Scientist: The target is the ribonuclease P protein component of Rickettsia rickettsii: MSITSLKNQKEFELINKLGKKLHERYFILVIATKLPKIFLESKYNTFLGIKVSRKLNKKAVVRNKIKRRIRHLIRIIVSDSSFKDIKFAMIIIPRKGFEEINFSHLNYELSKLILRNI

The starting nanobody, numbered sequentially, is: AVQLQASGGGFVQPGGSLRLSCAASGFTSSRGAMGWFRQAPGKEREFVSAILLLTSKTYYADSVKGRFTISRDNSKNTVYLQMNSLRAEDTATYYCAADPRRKSYTPGRIYYWGQGTQVTVSS

The predicted pose of the binder on its target:
Amino acid sequence: MSITSLKNQKEFELINKLGKKLHERYFILVIATKLPKIFLESKYNTFLGIKVSRKLNKKAVVRNKIKRRIRHLIRIIVSDSSFKDIKFAMIIIPRKGFEEINFSHLNYELSKLILRNI
Amino acid sequence: AVQLQASGGGFVQPGGSLRLSCAASGFTSSRGAMGWFRQAPGKEREFVSAILLLTSKTYYADSVKGRFTISRDNSKNTVYLQMNSLRAEDTATYYCAADPRRKSYTPGRIYYWGQGTQVTVSS
Repeated sequence: MSITSLKNQKEFELINKLGKKLHERYFILVIATKLPKIFLESKYNTFLGIKVSRKLNKKAVVRNKIKRRIRHLIRIIVSDSSFKDIKFAMIIIPRKGFEEINFSHLNYELSKLILRNI
Repeated sequence: AVQLQASGGGFVQPGGSLRLSCAASGFTSSRGAMGWFRQAPGKEREFVSAILLLTSKTYYADSVKGRFTISRDNSKNTVYLQMNSLRAEDTATYYCAADPRRKSYTPGRIYYWGQGTQVTVSS
């Protein structure tokens, strides 16, 4: 299973426009399964965007740590056989409390929502 | 309306076992999820275990892995939590929760919650 980041503002806007927006207690998830050709032609199956607001945490070091944690978690999630050969794009926007959630709980919540919507 | 009936709590010595049950009515989603959370006095409600109904994939908090097993009975829309090797720190009110496939477009999560069942592990 291969994962890559959304590369630029145009790709973020595309996914935000096409995706279904899901508001959860710990995050907002935008998920799109009807992908434009530029994603369909890619060798990657999962296209991940991450937006961490300065309102969530003012320190850039902390925001970057949150981004790395999300990338690691999504890589774990999409490596499960349930995601084999499924192409999708997503944007995750963490909310207050996100970094304090037990990892197993967050894994469950994200896995559930992604599988429900692909 | 979704209603959840949790049962099976009780008093048990450390090392003992209990089996919790949660029967759901008004909920028949193949894409939903059911699970267990617990809350000890003075602590926040915490995730224990869940099962995704579409795939039967299970999830466990690290503190209960290897000791607790979640399972379901599809014919009765019921989930179970087998709790083995119980410890004092497992003492809590255990809540069954269901997420019936509905998507939330507002802040916060919409779960349906059962009444709690008390589990007390006393040394």

All structures and effects on binding here are computed predictions, not measurements.

If the binder carries Asp99Thr and Gly108Lys, both in CDR3, does binding suffer?

Colleague: Yes, predicted binding suffers greatly. Asp99 forms salt bridges with target Lys112 and Arg116, while Gly108 only grazes target His23. The variant has no reliable pose. Removing an acid and adding a base near a positive patch may be responsible, though the mutations aren't separated.

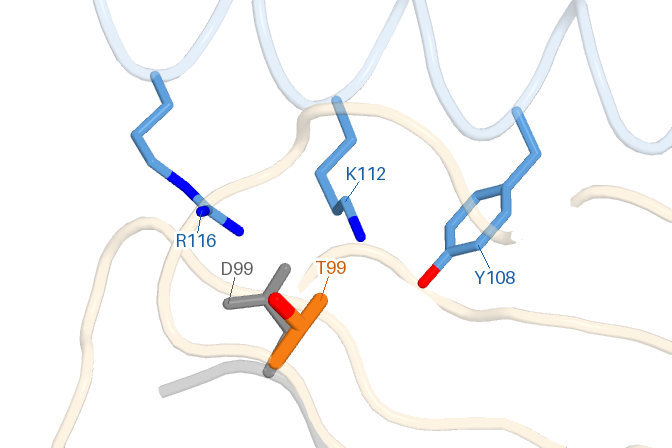
Asp99Thr overlaid on the baseline pose near target Tyr108, Lys112 and Arg116, with the old side chain gray, the new orange and target residues blue. Only one of the repeated predictions is pictured each time, with dashes for its possible hydrogen bonds; the text follows the consensus of the predictions, so the two can differ.

Scientist: Is a variant with Lys57Glu in CDR2 and Tyr111Glu in CDR3 preferred over the baseline?

Colleague: No, the baseline is predicted to bind far better. Its Lys57 pairs with target Asp80, and Tyr111 hydrogen-bonds to target Tyr108, Glu109 and Lys112. The variant can't be placed with confidence, perhaps because each new glutamate would face an acid.

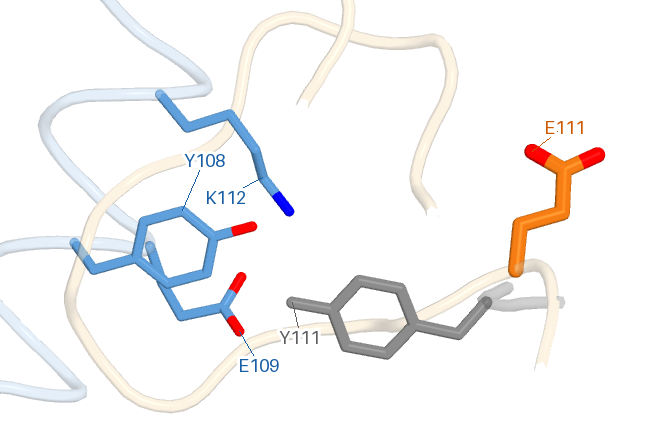
Tyr111Glu overlaid on the baseline pose, with target Tyr108, Glu109 and Lys112.

Scientist: Is Tyr59Val, in CDR2, affinity-enhancing, affinity-reducing or neutral?

Colleague: Strongly affinity-reducing, as modelled. Tyr59 lies against Asn107, Tyr108 and Ser111 of the target helix and hydrogen-bonds to that serine. Valine is short and lacks a hydroxyl, which probably explains why no dependable pose emerges.

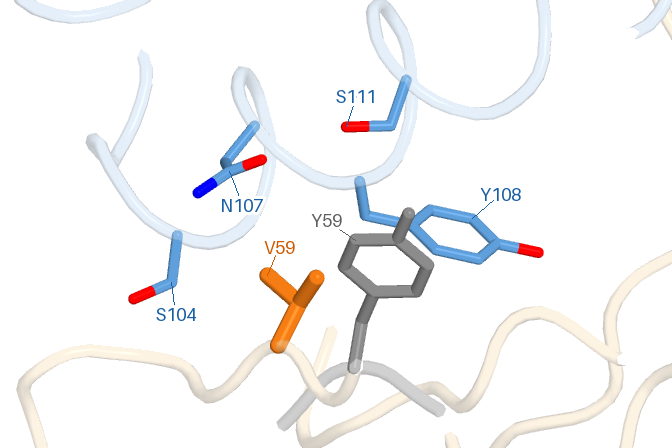
Tyr59Val beside target Asn107, Tyr108 and Ser111.

Scientist: With Asp99Gln alone, is the complex more or less stable?

Colleague: Much less stable, by prediction, with no convincing pose. Glutamine can hydrogen-bond but cannot replace the salt bridges to target Lys112 and Arg116. That suggests the charge matters, although the extra length may also hurt.

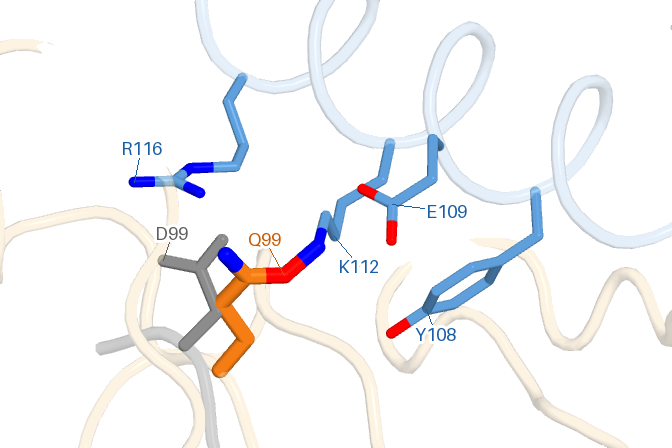
Asp99Gln near target Lys112 and Arg116.

Scientist: How would you classify the effect on affinity of Leu52Phe in CDR2 with Arg109Ser in CDR3?

Colleague: Enhancing, in the prediction, so this becomes the baseline. Phe52 keeps leucine's contacts with target Tyr108 and Lys112 and also reaches Ser111 and Leu115. Where Arg109 hardly meets target Glu24, Ser109 hydrogen-bonds to it through both backbone and side chain. Either mutation could supply the gain.

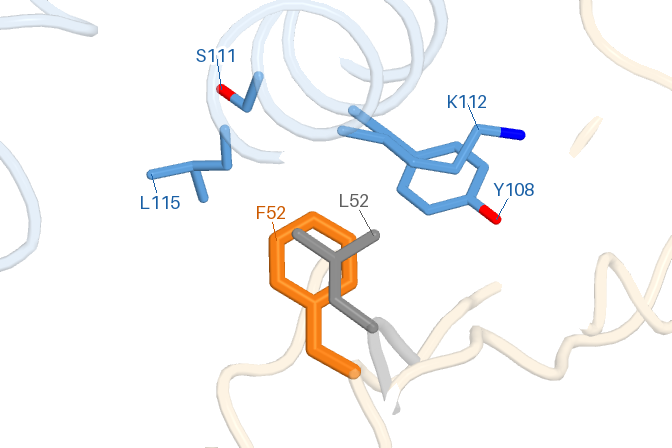
Leu52Phe among target Tyr108, Ser111, Lys112 and Leu115.

Scientist: What's the effect of Ser104Ile and Tyr105Glu in the binder's CDR3?

Colleague: Negative, and sharply so, for predicted binding. Binder Ser104 only brushes target Arg116 and Asn117, while Tyr105 rests against target Lys20. The variant has no trustworthy pose. Lost aromatic packing or an altered loop shape might contribute, but these light contacts don't settle it.

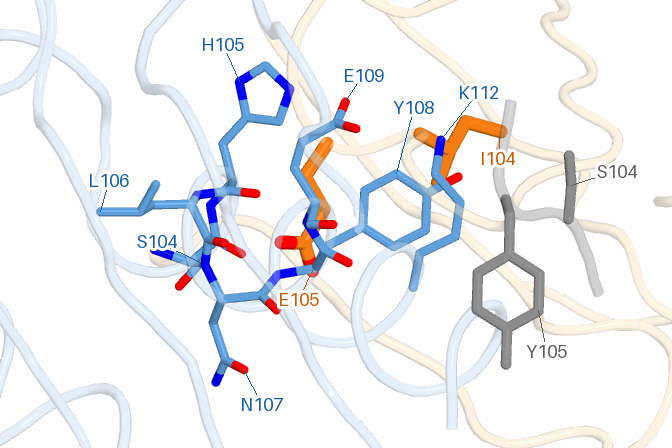
Ser104Ile and Tyr105Glu overlaid on the baseline pose, with target residues including His105, Tyr108 and Lys112.

Scientist: If the binder takes Gly108Leu, does binding suffer?

Colleague: Yes, it is expected to weaken. Gly108 skims target Leu22, His23 and Glu24, whereas leucine packs against His23. That added contact doesn't explain the loss; possibly the loop accommodates a bulky side chain poorly.

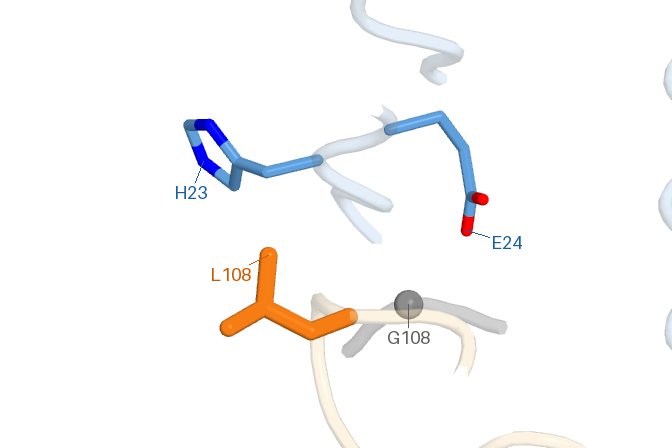
Gly108Leu beside target His23 and Glu24.

Scientist: Is Tyr59Val preferred over the baseline now that Phe52 and Ser109 are present?

Colleague: No, modelled binding is far better for the baseline. Tyr59 still covers target Asn107, Tyr108 and Ser111, here without the hydrogen bond, and valine again leaves the pose uncertain. This points to the ring's packing as the important contribution.

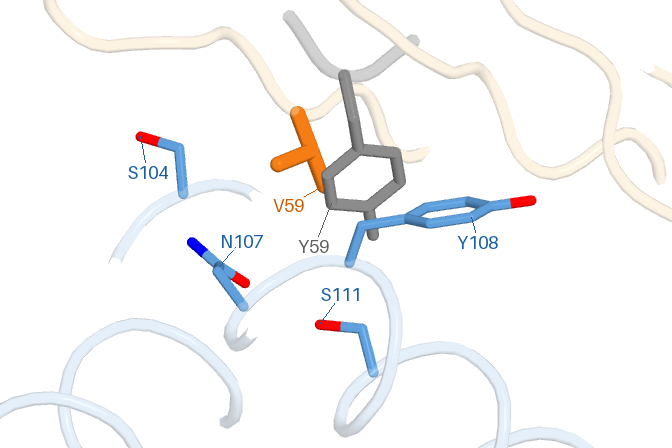
Tyr59Val with target Ser104, Asn107, Tyr108 and Ser111.

Scientist: Does Lys57Met enhance affinity, reduce it or leave it unchanged?

Colleague: It reduces predicted affinity. Methionine still touches target Asp80 and reaches Leu115, but the salt bridge disappears, as does binder Tyr111's hydrogen bond to target Tyr108. Hydrophobic contact apparently doesn't make up for the charge pair.

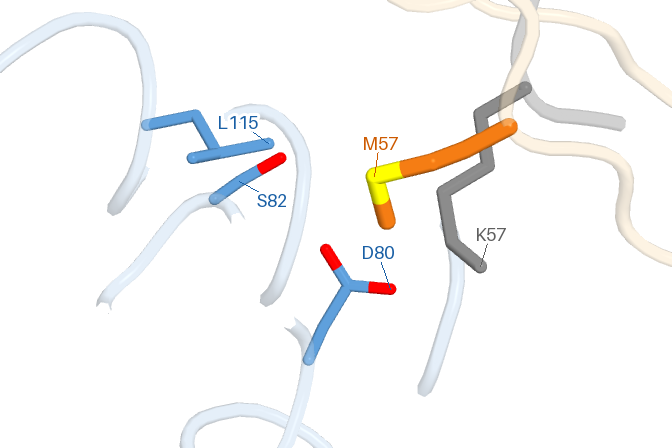
Lys57Met near target Asp80, Ser82 and Leu115.

Scientist: Do Lys57His and Tyr111Asn make the complex more or less stable?

Colleague: Far less stable, as computed, and its arrangement is uncertain. Histidine, shorter and mostly neutral, is probably a poor partner for target Asp80. Asparagine may fall short of tyrosine's partners, target Tyr108, Glu109 and Lys112. Their separate effects are unknown.

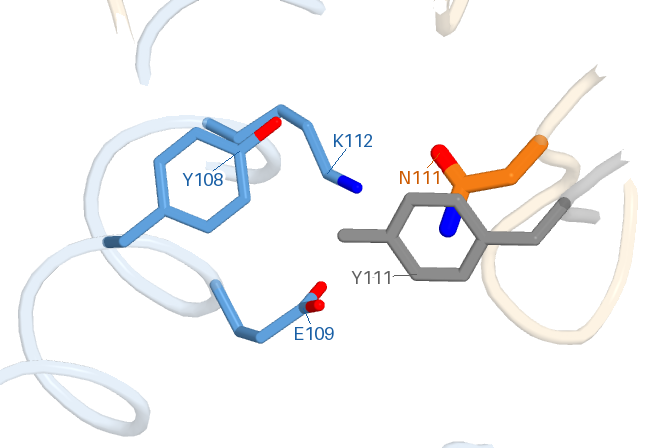
Tyr111Asn with target Tyr108, Glu109 and Lys112.

Scientist: Is Gly108Ser enhancing, neutral or detrimental for affinity?

Colleague: Enhancing, by prediction, and it joins the baseline. Serine turns glycine's glancing contact with target Glu24 into a hydrogen bond, and neighbouring binder Pro107 now settles against target Leu22. Given the leucine result, a small polar side chain seems to suit this spot.

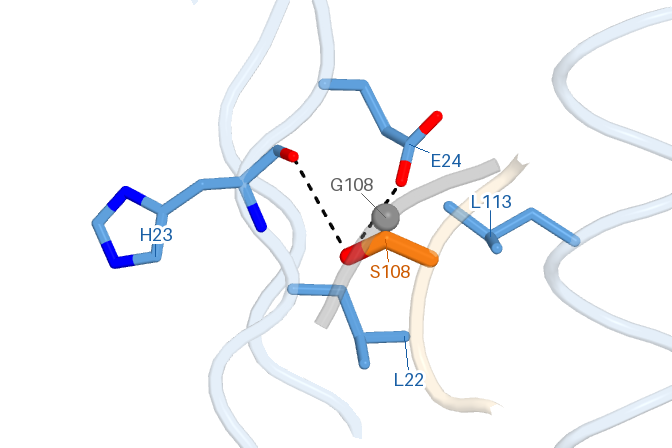
Gly108Ser near target Leu22, His23, Glu24 and Leu113.

Scientist: Briefly, what does Thr106Asp in CDR3 do to binding?

Colleague: The predicted effect is strongly negative. Thr106 has only a marginal contact with target Arg116, and the variant yields no reliable pose. An acid near arginine might look attractive, so the contacts don't explain this result.

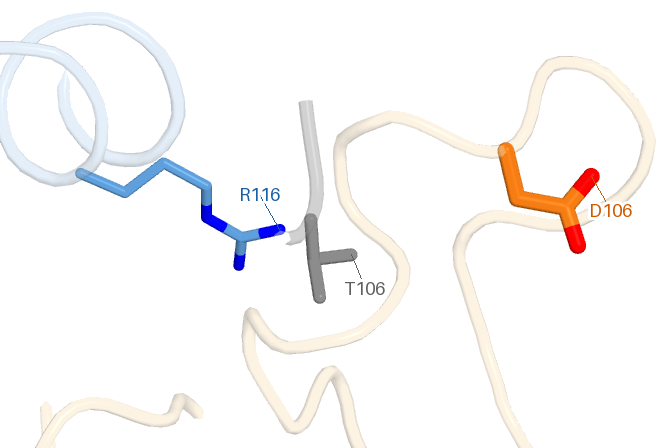
Thr106Asp overlaid on the baseline pose, with target Arg116.

Scientist: If Phe52Tyr and Asp99Lys go in together, does binding suffer?

Colleague: Yes, severely, according to the prediction, and no clear pose remains. Tyrosine adds a hydroxyl where Phe52 meets the target helix, and lysine reverses the charge facing target Lys112 and Arg116. Repulsion would fit the other Asp99 variants, but neither mutation is isolated here.

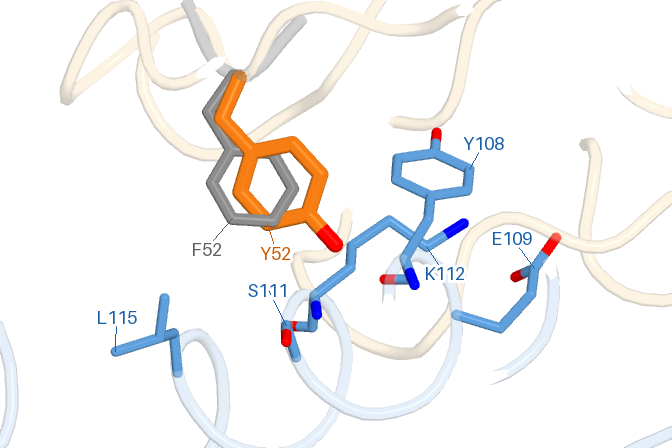
Phe52Tyr overlaid on the baseline pose, with target Tyr108, Ser111, Lys112 and Leu115.

Scientist: Is the CDR3 pair Pro107Ser and Tyr111Phe preferred over the baseline?

Colleague: No, the baseline is expected to bind much better. The variant, whose placement is doubtful, gives up the rigid proline against target Leu22 and the hydroxyl of hydrogen-bonding Tyr111. Either loss could matter.

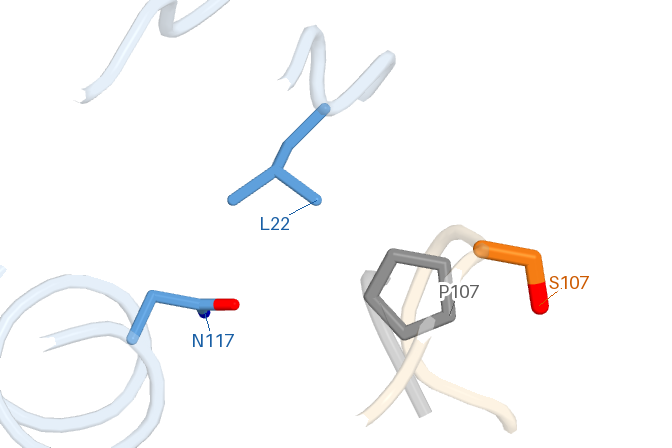
Pro107Ser with target Leu22 and Asn117.

Scientist: Is Tyr105Phe with Tyr111Ala affinity-enhancing, affinity-reducing or neutral?

Colleague: Heavily affinity-reducing in the model, with no credible pose. Binder Tyr105 has no consistent target contact in this baseline, whereas alanine removes Tyr111's hydrogen-bonding side chain and its packing against target Glu109. That makes Tyr111Ala the likelier cause, though this is an inference.

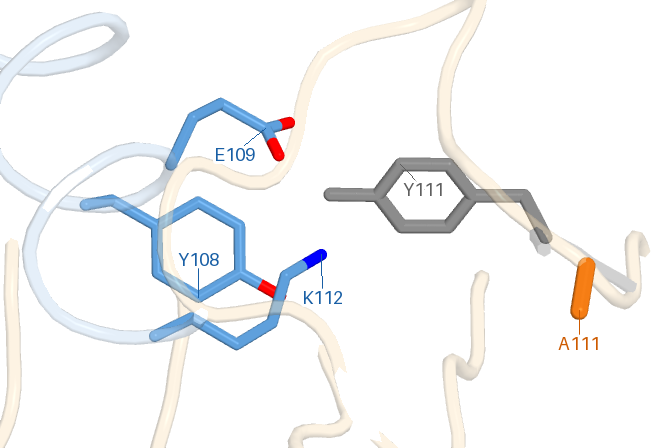
Tyr111Ala overlaid on the baseline pose, with target Tyr108, Glu109 and Lys112.

Scientist: With Phe52Leu in CDR2 and Arg101Gly in CDR3, is the complex more or less stable?

Colleague: More stable, as predicted, and both mutations are kept. Leucine retains target Tyr108 and Lys112 but lets go of Ser111 and Leu115. Arg101 packs against target Arg116 and hydrogen-bonds to its backbone, while glycine scarcely reaches it.

Elsewhere, the backbone of binder Arg31 gains a hydrogen bond to target Arg116, and binder Ala33 gains contact with target Lys112. Smaller side chains may let CDR1 sit closer, and shedding a positive charge may help beside this basic patch. Neither mutation can take sole credit.

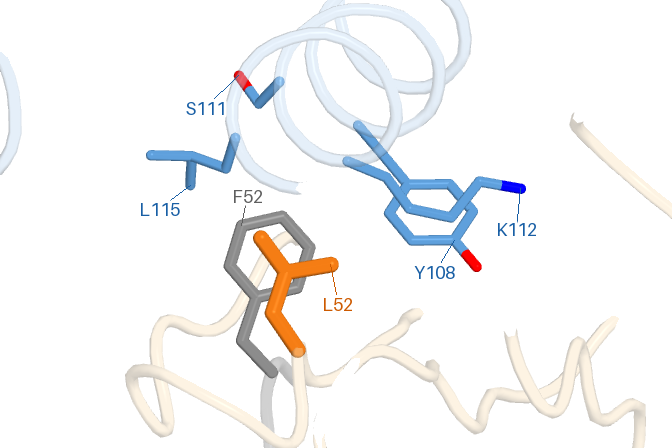
Phe52Leu among target Tyr108, Ser111, Lys112 and Leu115.

Scientist: Which design is best overall?

Colleague: That last variant, which is predicted to bind far better than the start. It carries Arg101Gly, Gly108Ser and Arg109Ser, with position 52 back to leucine: AVQLQASGGGFVQPGGSLRLSCAASGFTSSRGAMGWFRQAPGKEREFVSAILLLTSKTYYADSVKGRFTISRDNSKNTVYLQMNSLRAEDTATYYCAADPGRKSYTPSSIYYWGQGTQVTVSS

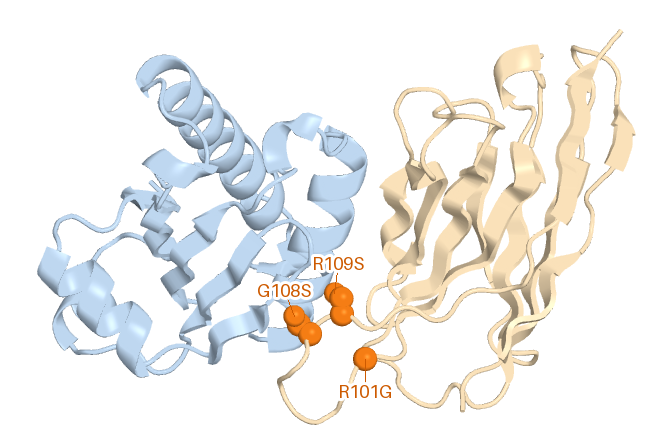
The final complex, with the target pale blue, the binder pale orange and side chains that differ from the start as orange spheres.

Scientist: What does this target want from a binder?

Colleague: The predictions favor aromatic and hydrophobic cover along its helix. Binder framework residues Phe37 and Phe47 meet target His105, while binder Ala33, Phe47, Ala50, Leu52 and Tyr59 surround target Tyr108. Position 59 appears to need its large ring, whereas both leucine and phenylalanine occur at 52 in improved designs.

Around that core, they favor complementary charges: binder Asp99 against target Lys112 and Arg116, and binder Lys57 against target Asp80. Serines at binder positions 108 and 109 supply hydrogen bonds to target Glu24. Binder Tyr111 also looks worth keeping, although it is only ever changed alongside another residue.

They argue against neutralizing or reversing either salt-bridging charge, shrinking Tyr59, or putting bulk at binder position 108. The binder's CDR3 stretch from 104 to 106 also calls for caution, since both variants that add an acid there lose heavily in predicted binding despite its light contact with the target.